Designing a minibinder for a clostridial L,D-TPase catalytic domain-containing protein

Target sequence: MAMSRLTERYSFTRSRMHISIPDLRLTLWVGGQVHGSYPCALGRPSTPTPAGRWAVRTRTVDPSWQVLGTRWLGLNVPTGNYGIHGTNAPWSIGRFVSNGCIRMHNRDIETIFPLCPIGTPVQITGSYRGAGPGSGSSGEIRRTSRGPEVSRLQARLRDLGFSPGSVDGSCGPRTEQAVMAFQRRRGLPATGVVGPDTRRALGL

Starting binder sequence: MPFSPEAEQEFLSQFDDYSPEEMRAYLLRAGRENPAFSAYATAAREAESEEDLAQALLALGYFIEFLKE

Backbone model:
Amino acid sequence: MAMSRLTERYSFTRSRMHISIPDLRLTLWVGGQVHGSYPCALGRPSTPTPAGRWAVRTRTVDPSWQVLGTRWLGLNVPTGNYGIHGTNAPWSIGRFVSNGCIRMHNRDIETIFPLCPIGTPVQITGSYRGAGPGSGSSGEIRRTSRGPEVSRLQARLRDLGFSPGSVDGSCGPRTEQAVMAFQRRRGLPATGVVGPDTRRALGL
Amino acid sequence: MPFSPEAEQEFLSQFDDYSPEEMRAYLLRAGRENPAFSAYATAAREAESEEDLAQALLALGYFIEFLKE
Repeated sequence: MAMSRLTERYSFTRSRMHISIPDLRLTLWVGGQVHGSYPCALGRPSTPTPAGRWAVRTRTVDPSWQVLGTRWLGLNVPTGNYGIHGTNAPWSIGRFVSNGCIRMHNRDIETIFPLCPIGTPVQITGSYRGAGPGSGSSGEIRRTSRGPEVSRLQARLRDLGFSPGSVDGSCGPRTEQAVMAFQRRRGLPATGVVGPDTRRALGL
Repeated sequence: MPFSPEAEQEFLSQFDDYSPEEMRAYLLRAGRENPAFSAYATAAREAESEEDLAQALLALGYFIEFLKE
């Protein structure tokens, strides 16, 4: 196929974003490859993040409203003023707690912002069915927790030399004991519960 | 799904003879005719160069393919 003169003349940003409601994650694709995957906070069930096929309509560096953090990528959703933005509440990431916007850590939105010009496609998929309050990768993990975040915890503990048992996505006694051992080695309270401080220390 | 390289080239090649003014007019018309394309009219109003307009055209092509899913 003959190349367009525009392709010969210019370098293009070939980005799209995908947000999974049940996974509380945003994935940036560039040129058909995953460039990065980031945890996010989404709307609570009563003020849901709108599933659909959208596009970046506005872009703001250092918006004046502190709750928006360091960057704003507004979407062309006709029913409200929705956007992907940073946050002054980083502990909220990984939870269904917003009024519908997509929150990211400031460092994460700063990373993707230059790759998302006006017009960048944004797909938001999934439903709130099966999503619970505080579920997702940044919620607490404790005895009886289940899911892919538990599998990631178990793999990380094994890689660090602790013995969580099988990497099976179920937080049983062996995983709980491995968390306590990790916490003791790092000078954290040995609760067996993976909260924000333990998650940070694990690099999760 | 990724935008195929072939579809990208077919879409962009239709603009090979367009001036920057004609590229802008195309994007503005797209946004007027279909609210789903409103972001591309915004991009056209804010564009400061042919490169900005060409980027907006590519993104519109991506979005058109995206809508077919």

All structures and outcomes here are computed by a structural model and have not been verified by experiment.

1. What does E6Q do in the binder's first helix? Prediction: binding is essentially unchanged. Glu6 only grazes the target's Met1, while the uncharged Gln6 rests against it. The closer contact appears to be worth little, and the starting design remains the parent.

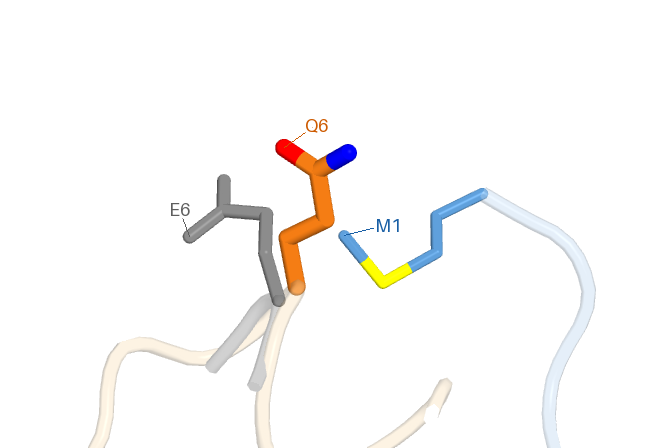
E6Q beside target Met1, with the old side chain gray, the new one orange and target residues blue. Here and below, any dashes link polar atoms that lie close in one sampled model; the text counts only contacts that most of the models share.

2. How does A59H, in the fourth helix, affect the interface? Prediction: the modelled interface improves. Ala59 touches only the target's Gly119. His59 hydrogen-bonds to Ser15 and to the backbone at Thr13 and Ser15, and lies against Pro117, Gly119, Thr120 and Pro121. A larger, polar side chain probably suits this spot because it can reach groups that alanine cannot. This design becomes the parent.

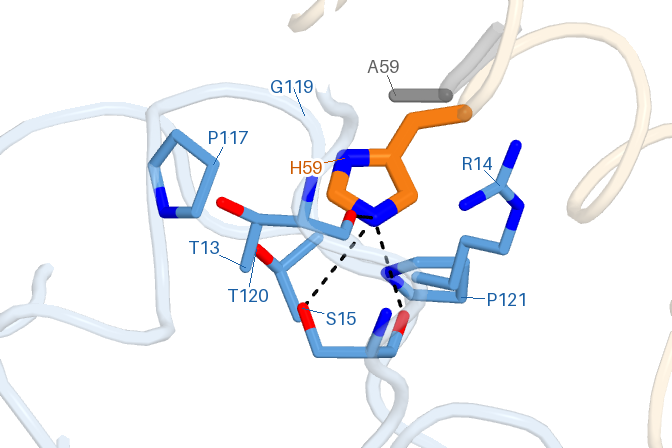
A59H with target Thr13 to Ser15, Pro117 and Gly119 to Pro121.

3. What follows from F66M, near the end of the fourth helix? Prediction: binding is improved. Met66 keeps the ring's packing against the target's Arg53, Pro121, Val122 and Gln123, though its backbone no longer hydrogen-bonds to Arg53. The contacts do not explain the gain, but a flexible nonpolar chain may fit these strands more easily. Met66 is carried forward.

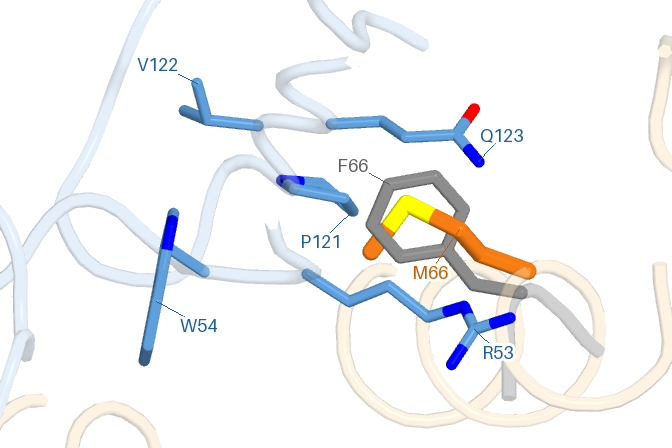
F66M with target Arg53, Trp54 and Pro121 to Gln123.

4. What happens with M66Q? Prediction: binding is reduced. Gln66 gives up methionine's packing and makes only a hydrogen bond from its backbone to the target's Arg53. The binder's Leu67 also loses Arg53. Glutamine is about as long as methionine, so its polar tip is the likely problem. The parent keeps Met66.

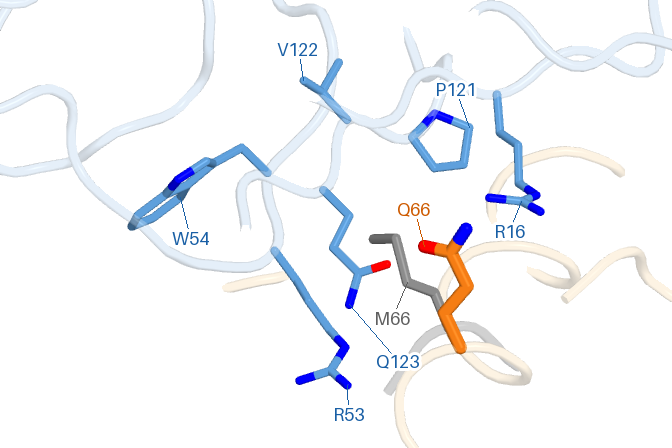
M66Q with target Arg16, Arg53, Trp54 and Pro121 to Gln123.

5. How does P35Q/E46G fare? Prediction: the modelled interface is about as good as the parent's. In a binder loop, Pro35 brushes the target's Asn76, whereas Gln35 lies against Pro78. In the third helix, Gly46 loses the contact Glu46 made with the target's Ile118. The effects may be small or may cancel, and neither change is kept.

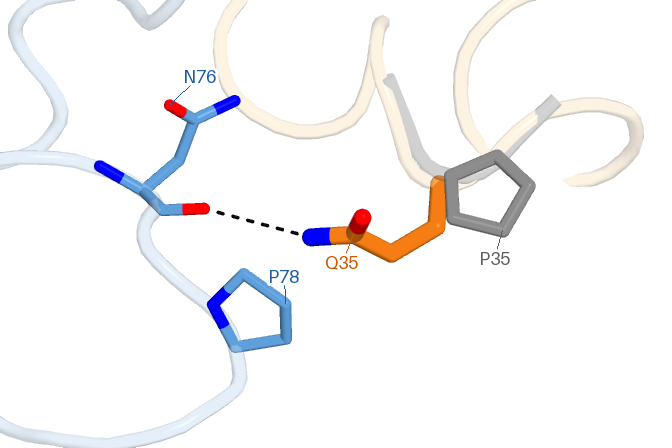
P35Q with target Asn76 and Pro78.

6. What is the effect of L12F in the first helix? Prediction: binding stays about the same. Leucine touches the target's Phe12, and the new ring reaches Leu6 and Thr7 as well. However, the binder's Glu8, Asp16 and Ala54 each lose a packing contact, which may offset the gain. Leu12 stays.

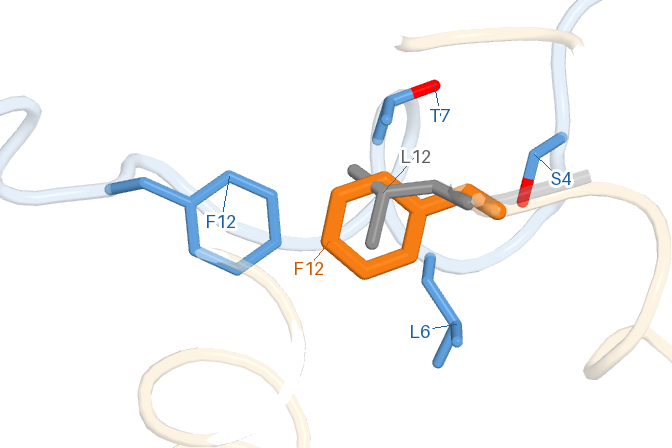
L12F with target Ser4, Leu6, Thr7 and Phe12.

7. What does Y18W do in the loop after the first helix? Prediction: the change is computed to be neutral. The backbone of Tyr18 hydrogen-bonds to the target's Arg5, while Trp18 has no lasting target contact. That bond seems dispensable, and the parent stands.

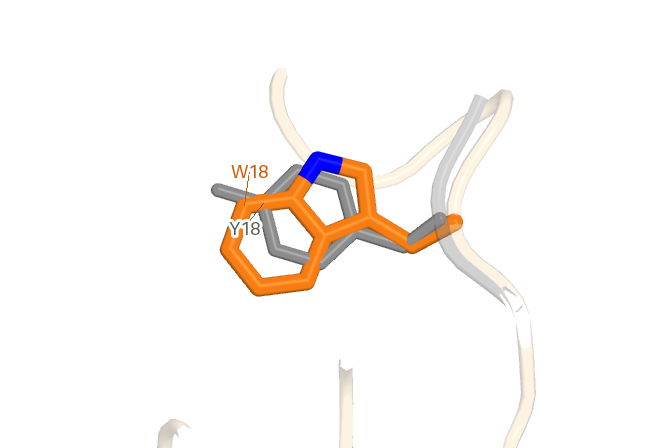
Y18W, with no target residue near enough to draw.

8. What comes of L58F/H59N in the fourth helix? Prediction: the pair is computed to be favorable. Phe58 meets the target's Phe12 and Arg14, as leucine did, but offers a broader, aromatic face. Asn59 trades histidine's bonds and most of its packing for a hydrogen bond to the backbone of the target's Ile118, still touching Gly119. The binder's Tyr62 moves from target Arg14 to Arg16 and Pro121, and Met66 also gains Arg16. The helix may be better seated, but neither change can be credited alone. Both enter the parent.

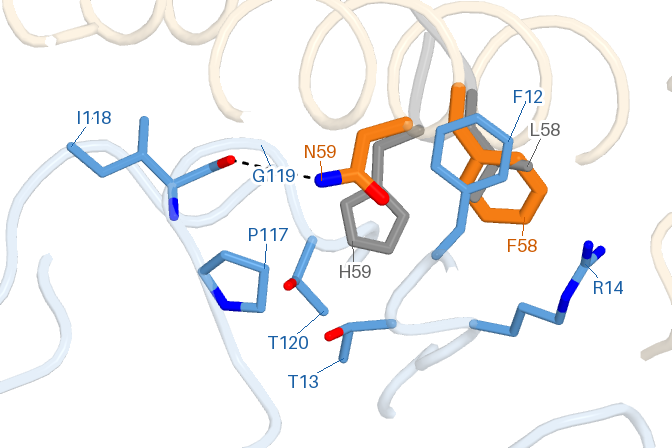
L58F/H59N with target Phe12 to Arg14 and Pro117 to Thr120.

9. How does the binder respond to E46Q/L57Q? Prediction: the modelled interface deteriorates sharply, and the binder shifts on the target. Glu46 lay against the target's Ile118 and Leu57 skimmed Leu6, but neither glutamine holds a contact. The binder's Gln9 and Asp16 also lose hydrogen bonds to target Ser4 and Arg5. Since the design with Gly46 tolerated losing Ile118, L57Q is the likelier cause, perhaps by disturbing the binder's own core, though it is not tested alone. The pair is dropped.

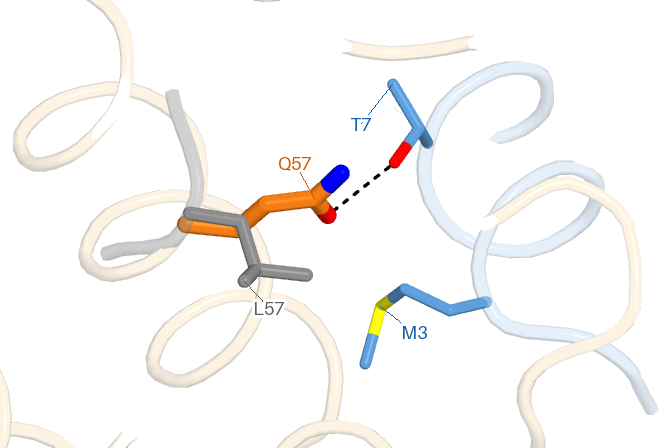
L57Q with target Met3 and Thr7, the two designs superimposed.

10. What does T42Y/E46I do in the third helix? Prediction: binding is effectively unchanged. Like threonine, Tyr42 touches the target's Arg57 and Ile118, and Ile46 takes over glutamate's contact with Ile118. More nonpolar surface against the same partners seems to add little. The parent is retained.

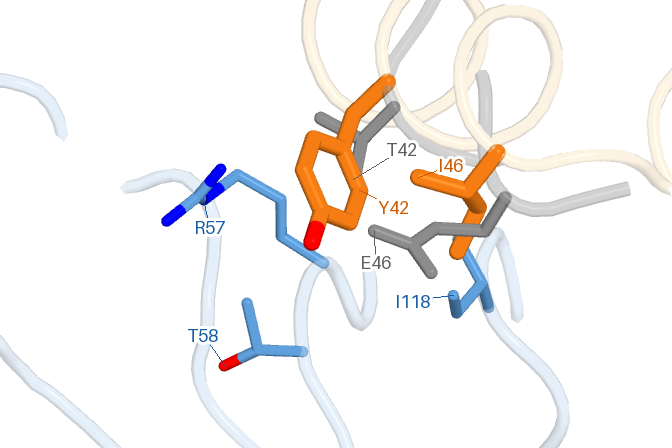
T42Y/E46I with target Arg57, Thr58 and Ile118.

11. What is the result of F63W in the fourth helix? Prediction: binding is greatly reduced. Phe63 nestles against the target's Arg53, Trp54, Ala55 and Pro121. Trp63 adds a hydrogen bond to the Trp54 backbone but stops packing against Trp54 and Ala55. The binder's Tyr40 also loses Ala55, and Met66 loses Arg53 and Val122. The larger ring probably fits poorly and displaces its neighbours, so Phe63 stays.

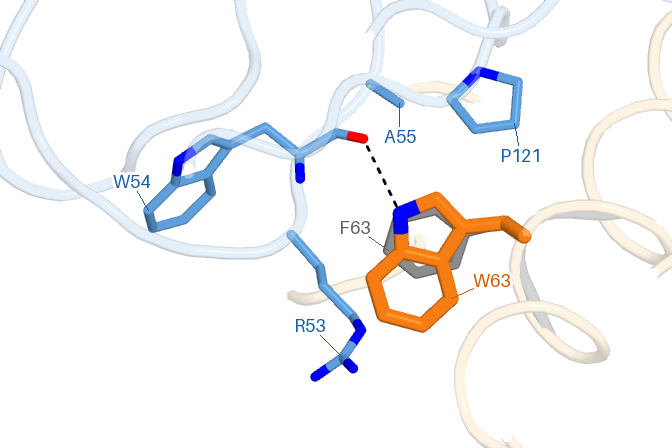
F63W with target Arg53 to Ala55 and Pro121.

12. Does D16E, in the loop after the first helix, matter? Prediction: the modelled interface is no better or worse overall. Asp16 touches the target's Ser4 and hydrogen-bonds with Arg5. The longer Glu16 instead leans on Arg5 and bonds through its backbone to Arg9. Nearby contacts are both gained and lost, suggesting that this region accepts several arrangements. The change is not adopted.

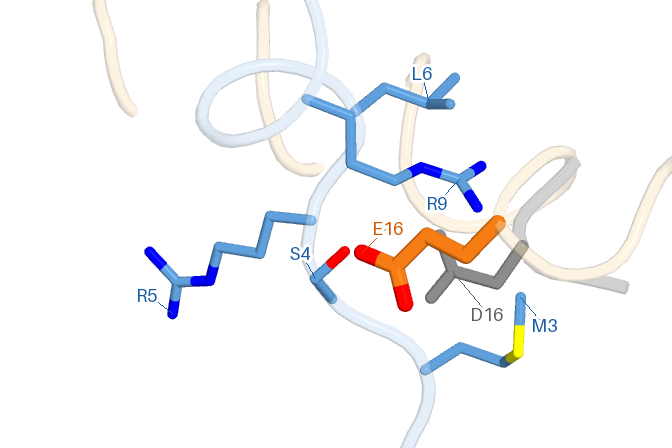
D16E with target Met3 to Leu6 and Arg9.

13. What does E46V do by itself? Prediction: binding holds about level. The shorter Val46 hardly reaches the target's Ile118, which Glu46 contacted, and the binder's Thr42 loses Ile118 too. This supports the inference that position 46 contributes little. The parent keeps Glu46.

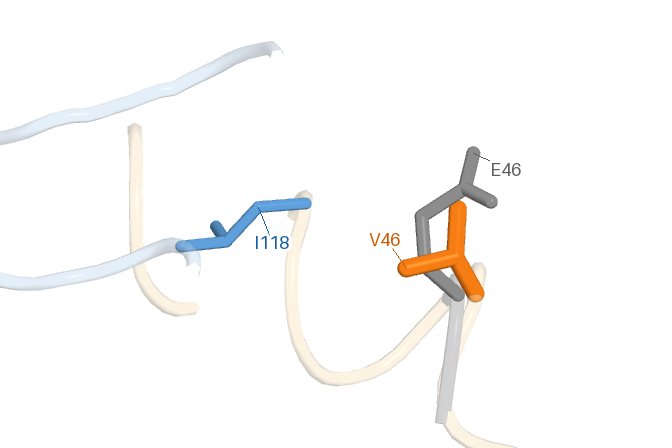
E46V with target Ile118.

14. What happens with P2N/A54N? Prediction: the pair is computed to be strongly unfavorable. No reliable bound arrangement emerges, so new contacts cannot be assigned. Pro2, at the binder's tip, only skims the target's Gly32, whereas Ala54 in the fourth helix sits against Leu6, Tyr10 and Phe12. A larger, polar residue in that hydrophobic patch is the more plausible cause, but the changes are not separated. Neither is kept.

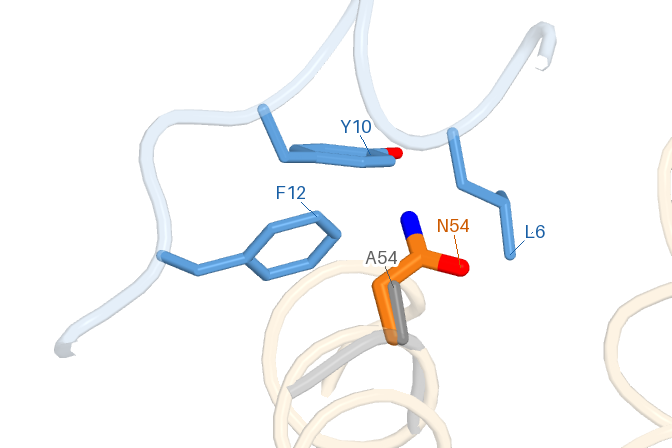
A54N with target Leu6, Tyr10 and Phe12, the two designs superimposed.

15. What does M66Q do in a parent carrying Phe58 and Asn59? Prediction: the modelled interface deteriorates greatly. Met66 here contacts the target's Arg16, Arg53 and Pro121 to Gln123, and Gln66 again replaces all this with a backbone hydrogen bond to Arg53. The binder's Tyr40 and Phe63 lose target Ala55, and Leu67 loses Arg53. Nonpolar packing at 66 appears to support the surrounding contacts, and Met66 stays.

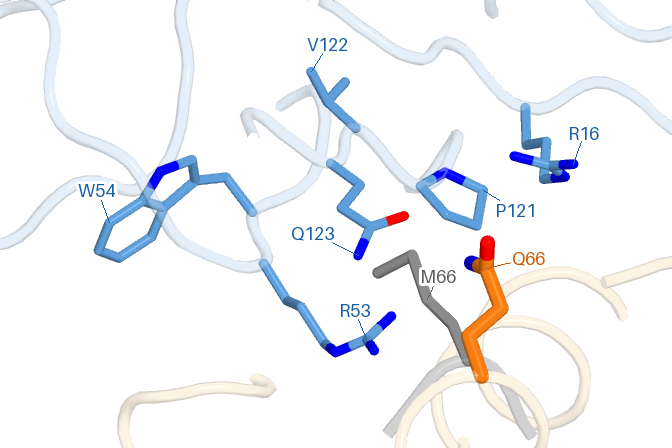
M66Q with target Arg16, Arg53, Trp54 and Pro121 to Gln123.

The best overall is design 8, which carries L58F/A59N/F66M relative to the start. It has a confidently modelled interface and much improved predicted binding.

Final binder sequence: MPFSPEAEQEFLSQFDDYSPEEMRAYLLRAGRENPAFSAYATAAREAESEEDLAQALFNLGYFIEMLKE

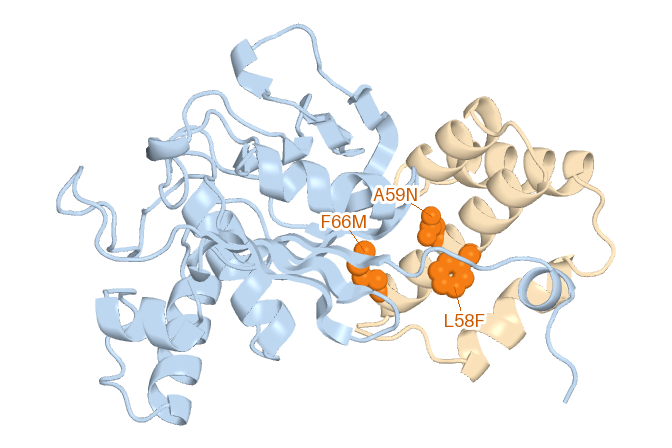
The final complex, with the target pale blue, the binder pale orange and side chains that differ from the start as orange spheres.

For this target, the predictions favor a closely fitted fourth helix. Against the target's Arg53 to Ala55 and Pro121 to Gln123, they favor phenylalanine at binder position 63 and flexible, nonpolar methionine at 66. Position 59 suits a polar side chain that reaches the target backbone, either histidine or, together with Phe58, asparagine. Binder Phe58 and the small Ala54 cover the hydrophobic patch around target Phe12. The changes tried at binder positions 6, 12, 16, 18, 35 and 42 make little predicted difference, as do most at 46. The predictions argue against tryptophan at 63 and glutamine at 66 and, less certainly because they come from paired changes, against polar replacements for Ala54 and Leu57.